The target is a peptidase C39 domain-containing protein from Sphingomonadaceae.

Target sequence: METRRWHALVRKLAKHASTDDFTIDVERAEFASKPTIDRVFDWIDASLAQRKPVLVHLDGTLNHFSVVAGLTTTRLELFDSAGHKFVMRSSCGMKRGFHIIRPKALLRLAVRPR

Starting nanobody, numbered sequentially along the chain: QVQLVESGGGLVQAGGSLRLSCAASGFTSSIYMEHWYRQAPGKEREWVAAIFYDSTKGHYADSVKGRFTISRDNAKNTVYLQMNSLKPEDTAVYYCNVGVDKGPFLYDDYWGQGTQVTVSA

The two are predicted to dock like this:
């Protein structure tokens, strides 16, 4: 699935799930240049610290879209219809042989009162 | 049996410092994440800082980055918020929150009673 189609789908679902009492905003990760995996983890960690679930594209070895709903120092914990429970942070990277976290596909959900 | 005891609030002049503490006891489930929130009169509660239980790295709201530091003493089961360069805008009731992981999208929250911080001009 192309990144543009992924973004459009998520925004459509967020609009559908919004109510008169709250809006679900979709926020993109903004990186000035190609981030390291550590900068990607920093963004994911900061998002979860704010209780904003993160939608990811795990490319490379998995080639799968998922939701990061929890984490530890060693894991990203997934809410995933394909049954994936977590990925190890040490298995994620930006090159071949890793679960590649696509930075341009990183989105998070924020609930805002109207 | 679960208790969160906050302390360290008070009155301070702008530019001053305070250190808040949150002592946690009675938890039988895995603590996942610890937070500080604040609520000014007439405003909604806002997130200030967080730390994951097994980490030393804090996460901060933009309004407090560089001025506030969250930390944890595992031996005392206590979370701290060091607040430096305080501004009148930081005046609020500060709440400790302990999140317990029950699974994906399943969280229990425990809240302290709050501690008042007042920053005079």
């Amino acid at each position: 699935m192309e990144t543009r189609r992924w973004h459009a789908l998520v925004r459509k679902l967020a609009k559908h799930a919004s109510t008169d009492d709250f809006t679900i905003d979709v926020e993109r990760a903004e990186f000035a240049s190609k981030p390291t995996i550590d900068r990607v983890f920093d963004w994911i960690d900061a998002s979860l610290a704010q209780r904003k679930p993160v939608l990811v594209h795990l490319d490379g070895t998995l080639n799968h879209f998922s939701v990061v709903a929890g984490l530890t120092t060693t894991r990203l914990e997934l809410f995933d219809s394909a049954g994936h429970k977590f990925v190890m942070r040490s298995s994620c990277g930006m090159k071949r042989g890793f679960h590649i976290i696509r930075p341009k596909a990183l989105l998070r959900l924020a609930v805002r009162p109207r | 049996q679960v208790q969160l005891v906050e302390s360290g609030g008070g009155l301070v002049q702008a530019g001053g410092s305070l250190r808040l503490s949150c002592a946690a006891s009675g938890f039988t489930s895995s603590i996942y994440m610890e937070h500080w929130y604040r609520q000014a009169p007439g405003k909604e509660r806002e997130w200030v800082a967080a730390i994951f239980y097994d980490s030393t790295k804090g996460h901060y709201a933009d309004s407090v980055k560089g001025r506030f530091t969250i930390s944890r003493d595992n031996a005392k089961n206590t979370v701290y918020l060091q607040m430096n360069s305080l501004k009148p805008e930081d005046t609020a009731v500060y709440y400790c929150n302990v999140g317990v992981d029950k699974g994906p999208f399943l969280y229990d929250d425990y809240w302290g009673q709050g501690t008042q911080v007042t920053v005079s001009a």

All structures and binding outcomes here are computed predictions, not measurements.

Problem: Trial 1 changes the binder's F to Y at position 52 and D to E at position 54, both in CDR2, and P to I at position 104 in CDR3. The starting design has no reliable pose, so its contacts are unknown. Would dropping this variant mean missing a better predicted binder?

Solution: No, predicted binding declines. The variant also lacks a reliable pose, leaving no contacts to explain why.

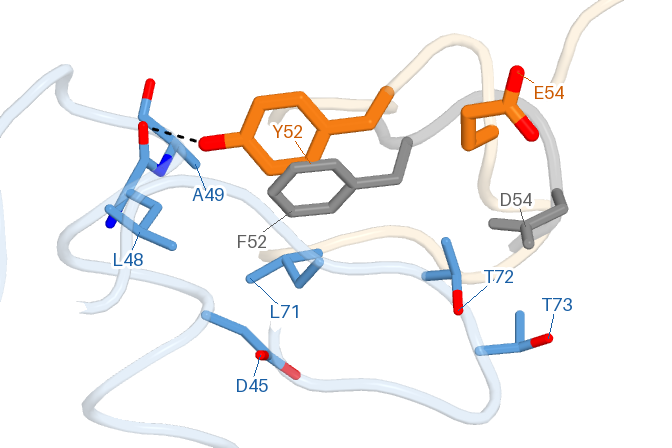
F to Y at position 52 and D to E at position 54, with old side chains gray, new ones orange, and target D45, L48, A49, L71, T72 and T73 blue. Here and below, any dashes link polar atoms that lie close in one sampled model; the text goes by what most predictions agree on, which may be fewer bonds.

Problem: Trial 2 makes only F to Y at position 52, adding a hydroxyl to the ring. Does it gain or lose predicted affinity against the starting design?

Solution: It loses predicted affinity. No trustworthy pose emerges to suggest a cause.

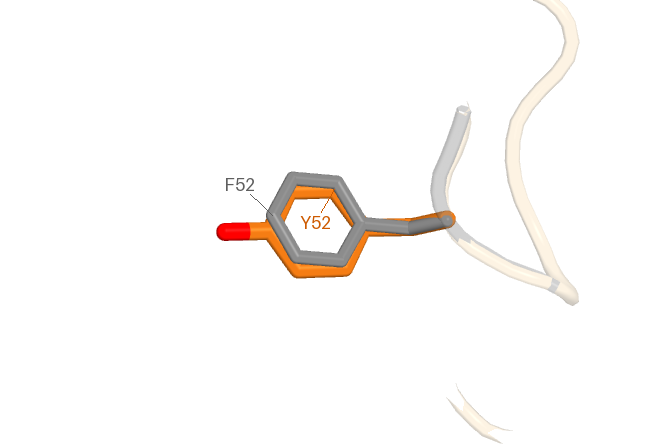
F to Y at position 52, with the old binder laid onto the new pose and no target residue close enough to draw.

Problem: Trial 3 pairs D to E at position 54 with P to I at position 104. Is the variant predicted to bind more tightly or loosely than the start?

Solution: Neither; predicted affinity is about the same. Binder E54 rests against target T72, apparently to little effect, and I104 finds no lasting partner. The start remains the working design.

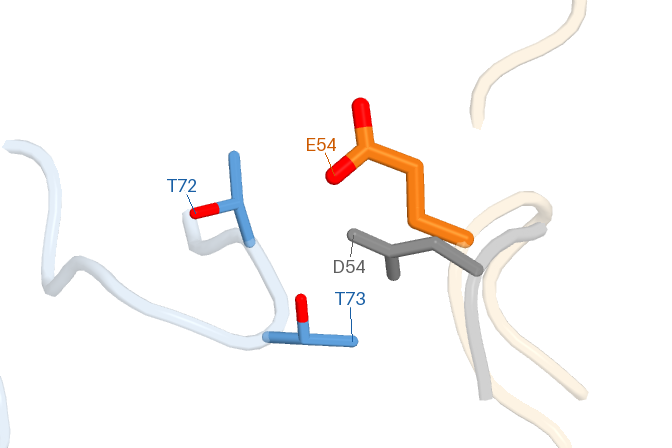
D to E at position 54, beside target T72 and T73.

Problem: Trial 4 changes M to I at position 33 in CDR1, where the old contacts are also unknown. Would skipping it mean missing a better predicted binder?

Solution: Yes, predicted binding improves, and this becomes the working design. Binder I33 packs against target L71 in a pose that can now be interpreted. Isoleucine is branched and less flexible than methionine, which may give that leucine a firmer hydrophobic partner.

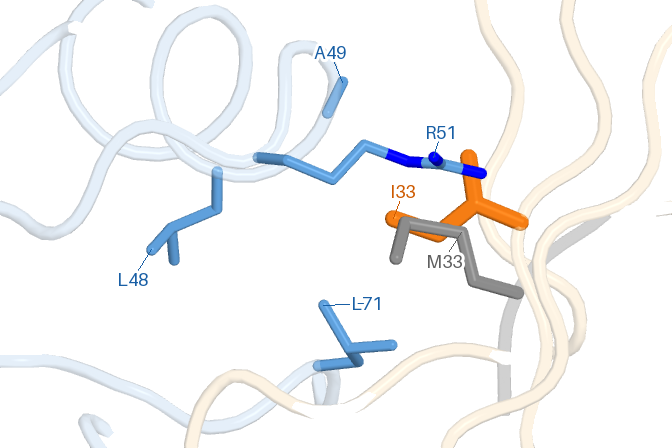
M to I at position 33, with target L48, A49, R51 and L71.

Problem: Trial 5 changes F to L at position 105 and D to S at position 109, both in CDR3. Binder F105 lies against target P53, V67, A69 and F79, while D109 forms a salt bridge with target R51. Is predicted affinity gained or lost?

Solution: Much predicted affinity is lost, and the pose becomes uncertain. Leucine probably covers the hydrophobic patch less fully, and serine cannot supply the negative charge, but the two effects are not separated.

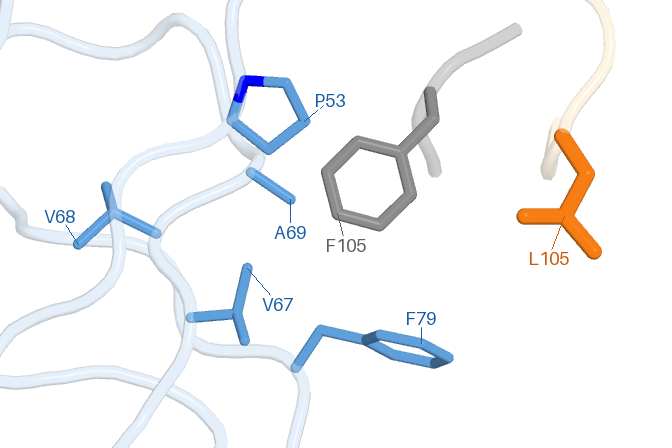
F to L at position 105, overlaid on the earlier pose with target P53, V67, A69 and F79.

Problem: Trial 6 changes P to I at position 104, where proline has no persistent target contact. Relative to the working design, is modelled binding tighter or looser?

Solution: Looser in the model, although I104 reaches target F79. That added contact does not explain the decline.

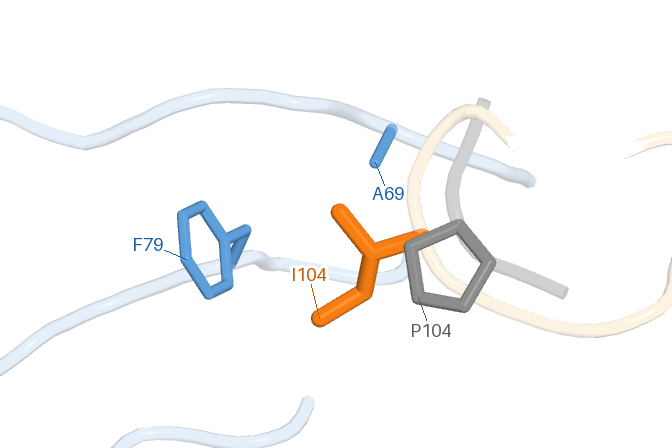
P to I at position 104, near target A69 and F79.

Problem: Trial 7 changes F to Y at position 105, on the target's hydrophobic patch, and D to N at position 109, the partner of target R51. Would discarding it sacrifice a better predicted binder?

Solution: No, predicted binding falls sharply, with no dependable pose. Both edits roughly preserve shape, suggesting that a nonpolar ring, a negative charge, or both matter here.

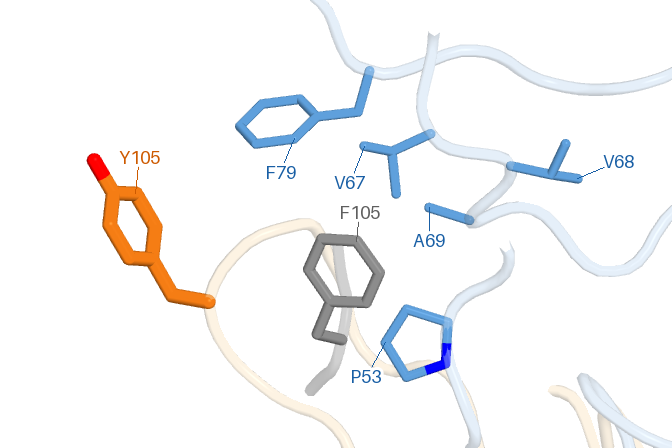
F to Y at position 105, overlaid on the earlier pose with target P53, V67, A69 and F79.

Problem: Trial 8 changes G to S at position 103, a CDR3 residue with no consistent target contact. Does predicted affinity rise or fall?

Solution: Predicted affinity falls steeply, and the binder cannot be placed reliably. Glycine may permit a backbone turn that serine disfavors while proline occupies the next position.

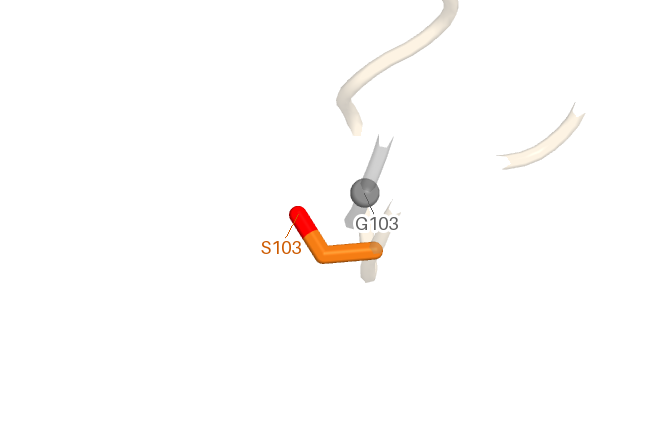
G to S at position 103, with no target residue near enough to show.

Problem: Trial 9 changes G to A at position 99 in CDR3, where glycine just grazes target R51. Is the expected binding tighter or looser?

Solution: Neither; expected affinity roughly matches the working design, which stays unchanged. A99 also only brushes target R51, so the extra methyl group seems tolerated without adding useful packing.

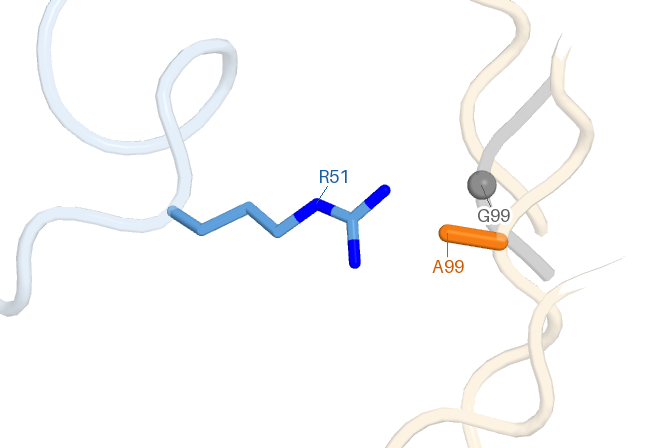
G to A at position 99, beside target R51.

Problem: Trial 10 changes V to W at position 98 in CDR3, another residue in marginal contact with target R51. Would leaving it out mean missing a better predicted binder?

Solution: No, predicted binding weakens. W98 makes no sustained target contact, so its bulk may disturb the base of the loop while offering nothing to the interface.

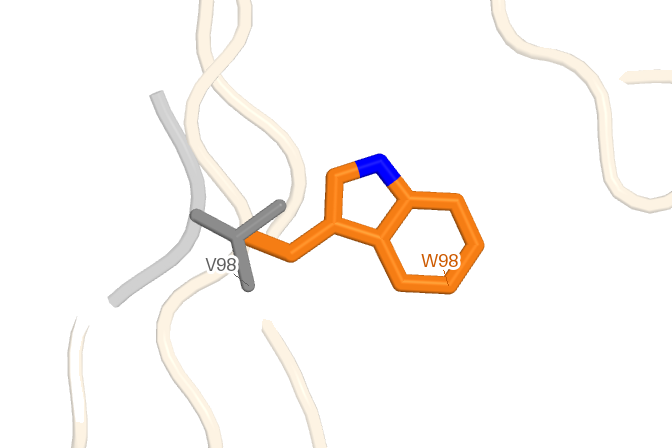
V to W at position 98, with no target residue within drawing range.

Problem: Trial 11 changes F to L at position 52, G to E at position 99 and Y to S at position 107 in CDR3. Binder F52 contacts target D45 and L71, G99 skims target R51, and Y107 leans on target R51 and L71. Is predicted affinity gained or lost?

Solution: The predicted loss is large, and no reliable pose remains. Removing two aromatic rings around target L71 is a plausible cause, though no single edit can be blamed.

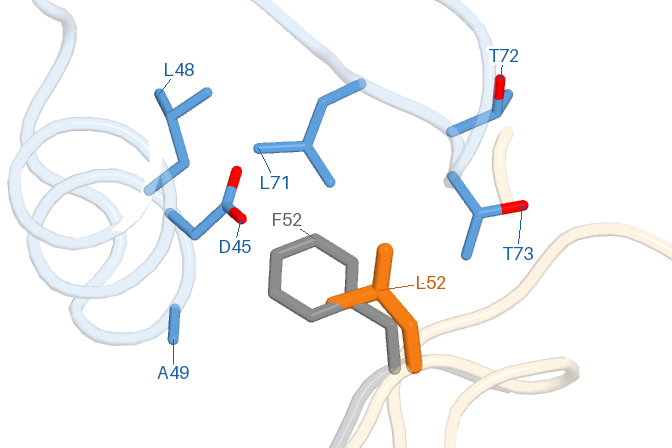
F to L at position 52, with target D45, L48, A49 and L71.

Problem: Trial 12 changes I to V at position 33, shortening a side chain that meets target L71. Is modelled binding tighter or looser?

Solution: Far looser in the model, with an uncertain pose. Valine keeps the branching but has one carbon fewer. Since the longer methionine also fares worse than isoleucine, this site probably needs both reach and a particular shape.

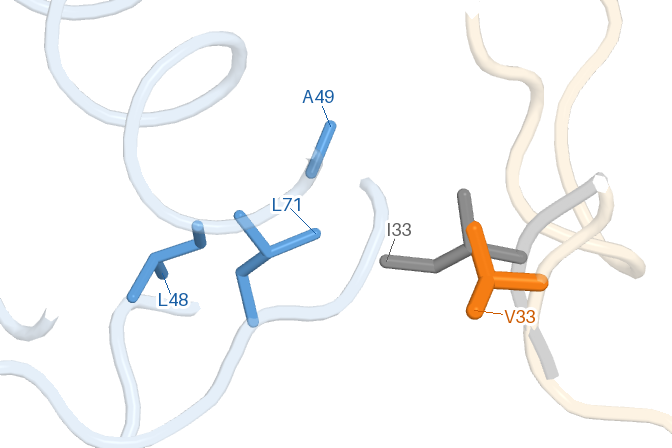
I to V at position 33, near target L48, A49 and L71.

Problem: Trial 13 combines G to S at position 103 with P to I at position 104. Neither old residue holds a steady target contact. Would dropping the pair mean missing a better predicted binder?

Solution: Yes, predicted binding improves, and both edits join the working design. S103 lightly touches target A69. I104 packs against target P53 and A69 and makes a backbone-to-backbone hydrogen bond with A69. Binder Y32 also gains a hydrogen bond to the backbone of target L71.

Each edit alone hurts the same parent, so the benefit belongs to the pair. Replacing proline frees a backbone NH, and serine may favor a loop shape that brings this backbone against the target strand.

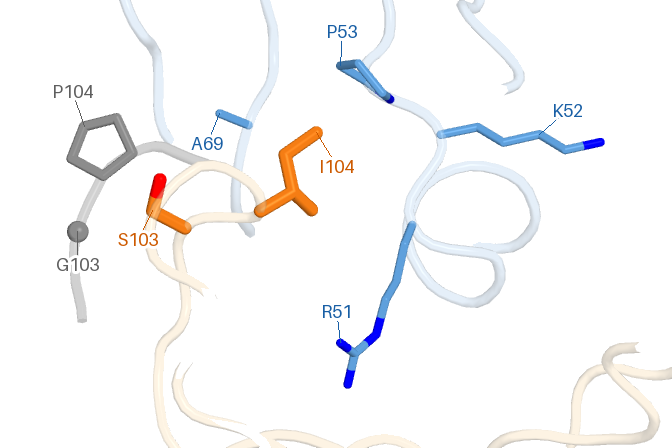
G to S at position 103 and P to I at position 104, with the old binder laid onto the new pose beside target R51, K52, P53 and A69.

Problem: Trial 14 changes F to Y at position 52 and D to N at position 101 in CDR3. Binder F52 now sits against target L48, A49 and L71, while D101 has no regular target partner. Does predicted affinity rise or fall?

Solution: Predicted affinity falls greatly. Y52 hydrogen-bonds to the backbone of target D45 and contacts D45 and L71, while N101 bonds to the backbone of target A69. The pose shifts, bringing I104 onto target V67 and moving F105 off target A69 and onto L109 and V111. The hydrogen bonds from binder Y32 and I104 disappear, which probably outweighs the new contacts.

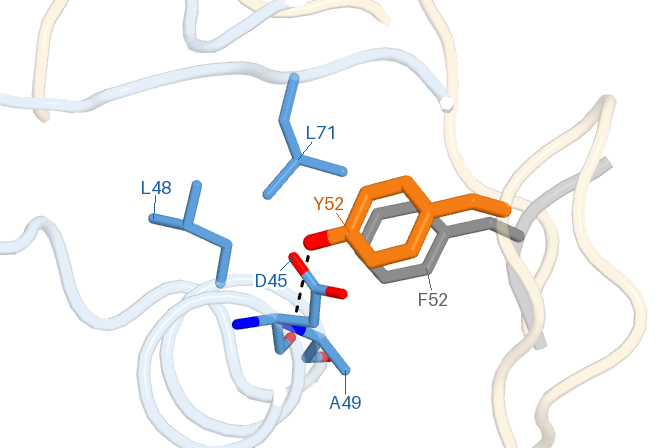
F to Y at position 52, among target D45, L48, A49 and L71.

Problem: Trial 15 repeats F to Y at position 52 and D to N at position 101, adding D to E at position 54, where aspartate has no stable target contact. Is predicted binding tighter or looser than for the working design?

Solution: Looser, though the predicted loss is smaller than in trial 14. Y52 bonds to the backbone of target L48 and packs with L48 and L71. E54 grazes target T73, and N101 grazes target A69. The pose shifts again, and despite new packing by binder I104 and F105, losing the same two hydrogen bonds is the likely cost.

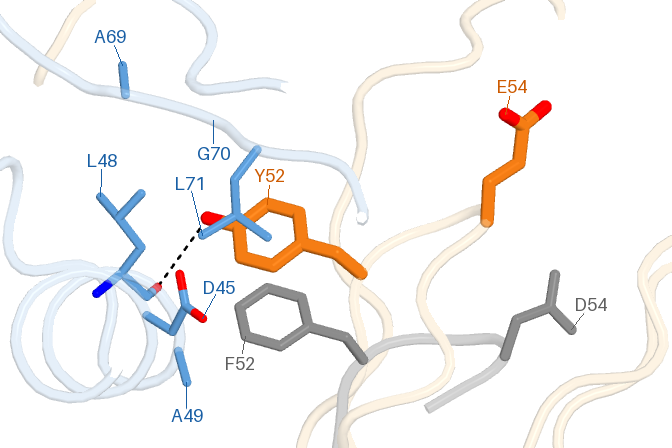
F to Y at position 52 and D to E at position 54, with target D45, L48, A49, A69, G70 and L71.

Problem: Trial 16 changes E to Y at position 34 in CDR1, F to Y at position 52 and D to E at position 54. Of the old residues, only F52 steadily touches the target, at L48, A49 and L71. Would omitting this variant mean missing a better predicted binder?

Solution: Yes, it is predicted to bind better, and all three edits enter the working design. Y52 hydrogen-bonds to the backbones of target D45 and A49 and packs against both and L71. E54 brushes target T73, while Y34 has no lasting target contact. Binder K102 gains packing with target E77, and binder N97 loses a hydrogen bond to target R51.

The Y32 and I104 hydrogen bonds survive. Tyrosine at 52 may be useful only when this arrangement holds, which would fit its earlier poor showings. Relative to trial 15, this variant both adds Y34 and retains D101, so neither earns separate credit.

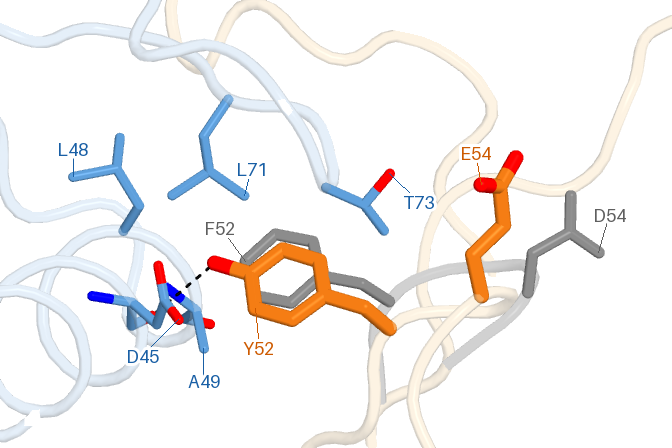
F to Y at position 52 and D to E at position 54, with target D45, L48, A49, L71 and T73.

Problem: Trial 17 changes Y to R at position 52, K to I at position 57 in CDR2 and K to R at position 102 in CDR3. Binder Y52 engages target D45, A49 and L71, while K57 and K102 form salt bridges with target D42 and E77, respectively. Is predicted affinity gained or lost?

Solution: Predicted affinity drops heavily, with no credible pose, and the edits are not kept. Losing the ring at 52 or the charge at 57 could be responsible. Arginine at 102 preserves charge, but its effect is not isolated.

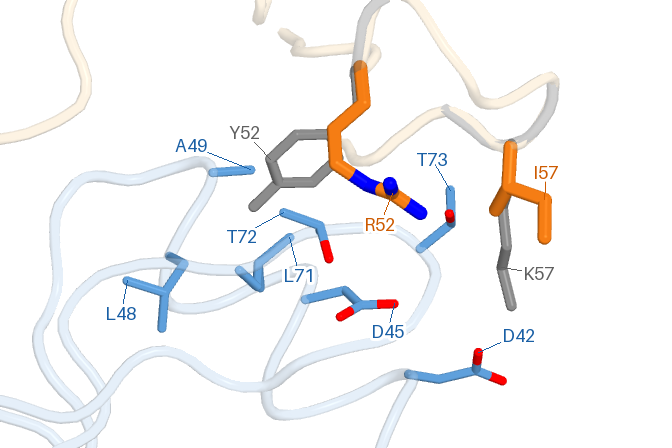
Y to R at position 52 and K to I at position 57, overlaid on the earlier pose with target D42, D45, L48, A49 and L71.

The best design overall comes from trial 16 and carries I33, Y34, Y52, E54, S103 and I104. Its predicted binding is far better than the start's, with moderate confidence in the modelled interface.

Final sequence: QVQLVESGGGLVQAGGSLRLSCAASGFTSSIYIYHWYRQAPGKEREWVAAIYYESTKGHYADSVKGRFTISRDNAKNTVYLQMNSLKPEDTAVYYCNVGVDKSIFLYDDYWGQGTQVTVSA

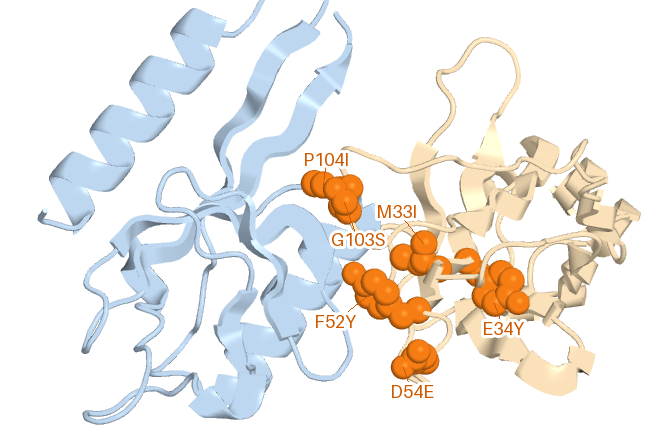
The whole final complex, with the target pale blue, the binder pale orange and side chains that differ from the start as orange spheres.

The predictions favor a binder that covers the target's helix at D45 to A49 and the nearby strand residue L71. Isoleucine suits binder position 33 better than methionine or valine. Position 52 favors an aromatic ring, with tyrosine succeeding only in the final combination. Binder Y32 and H35 hydrogen-bond to the target backbone at L71 and A49, respectively, while binder H59 and framework W47 pack along the helix.

In CDR3, the predictions favor S103 and I104 together, with a backbone hydrogen bond to target A69, and phenylalanine at 105 against target A69 and F79. Complementary charges complete the interface: binder K57 with target D42, binder K102 with target E77, and binder D109 with target R51, which binder Y107 also contacts.

The predictions argue against tryptophan at binder position 98, making only one of the edits at 103 and 104, and combinations that strip away aromatic packing or salt bridges. Both variants carrying N101 also fare poorly. New contacts appear most useful when the existing hydrogen bonds to the target's backbone stay intact.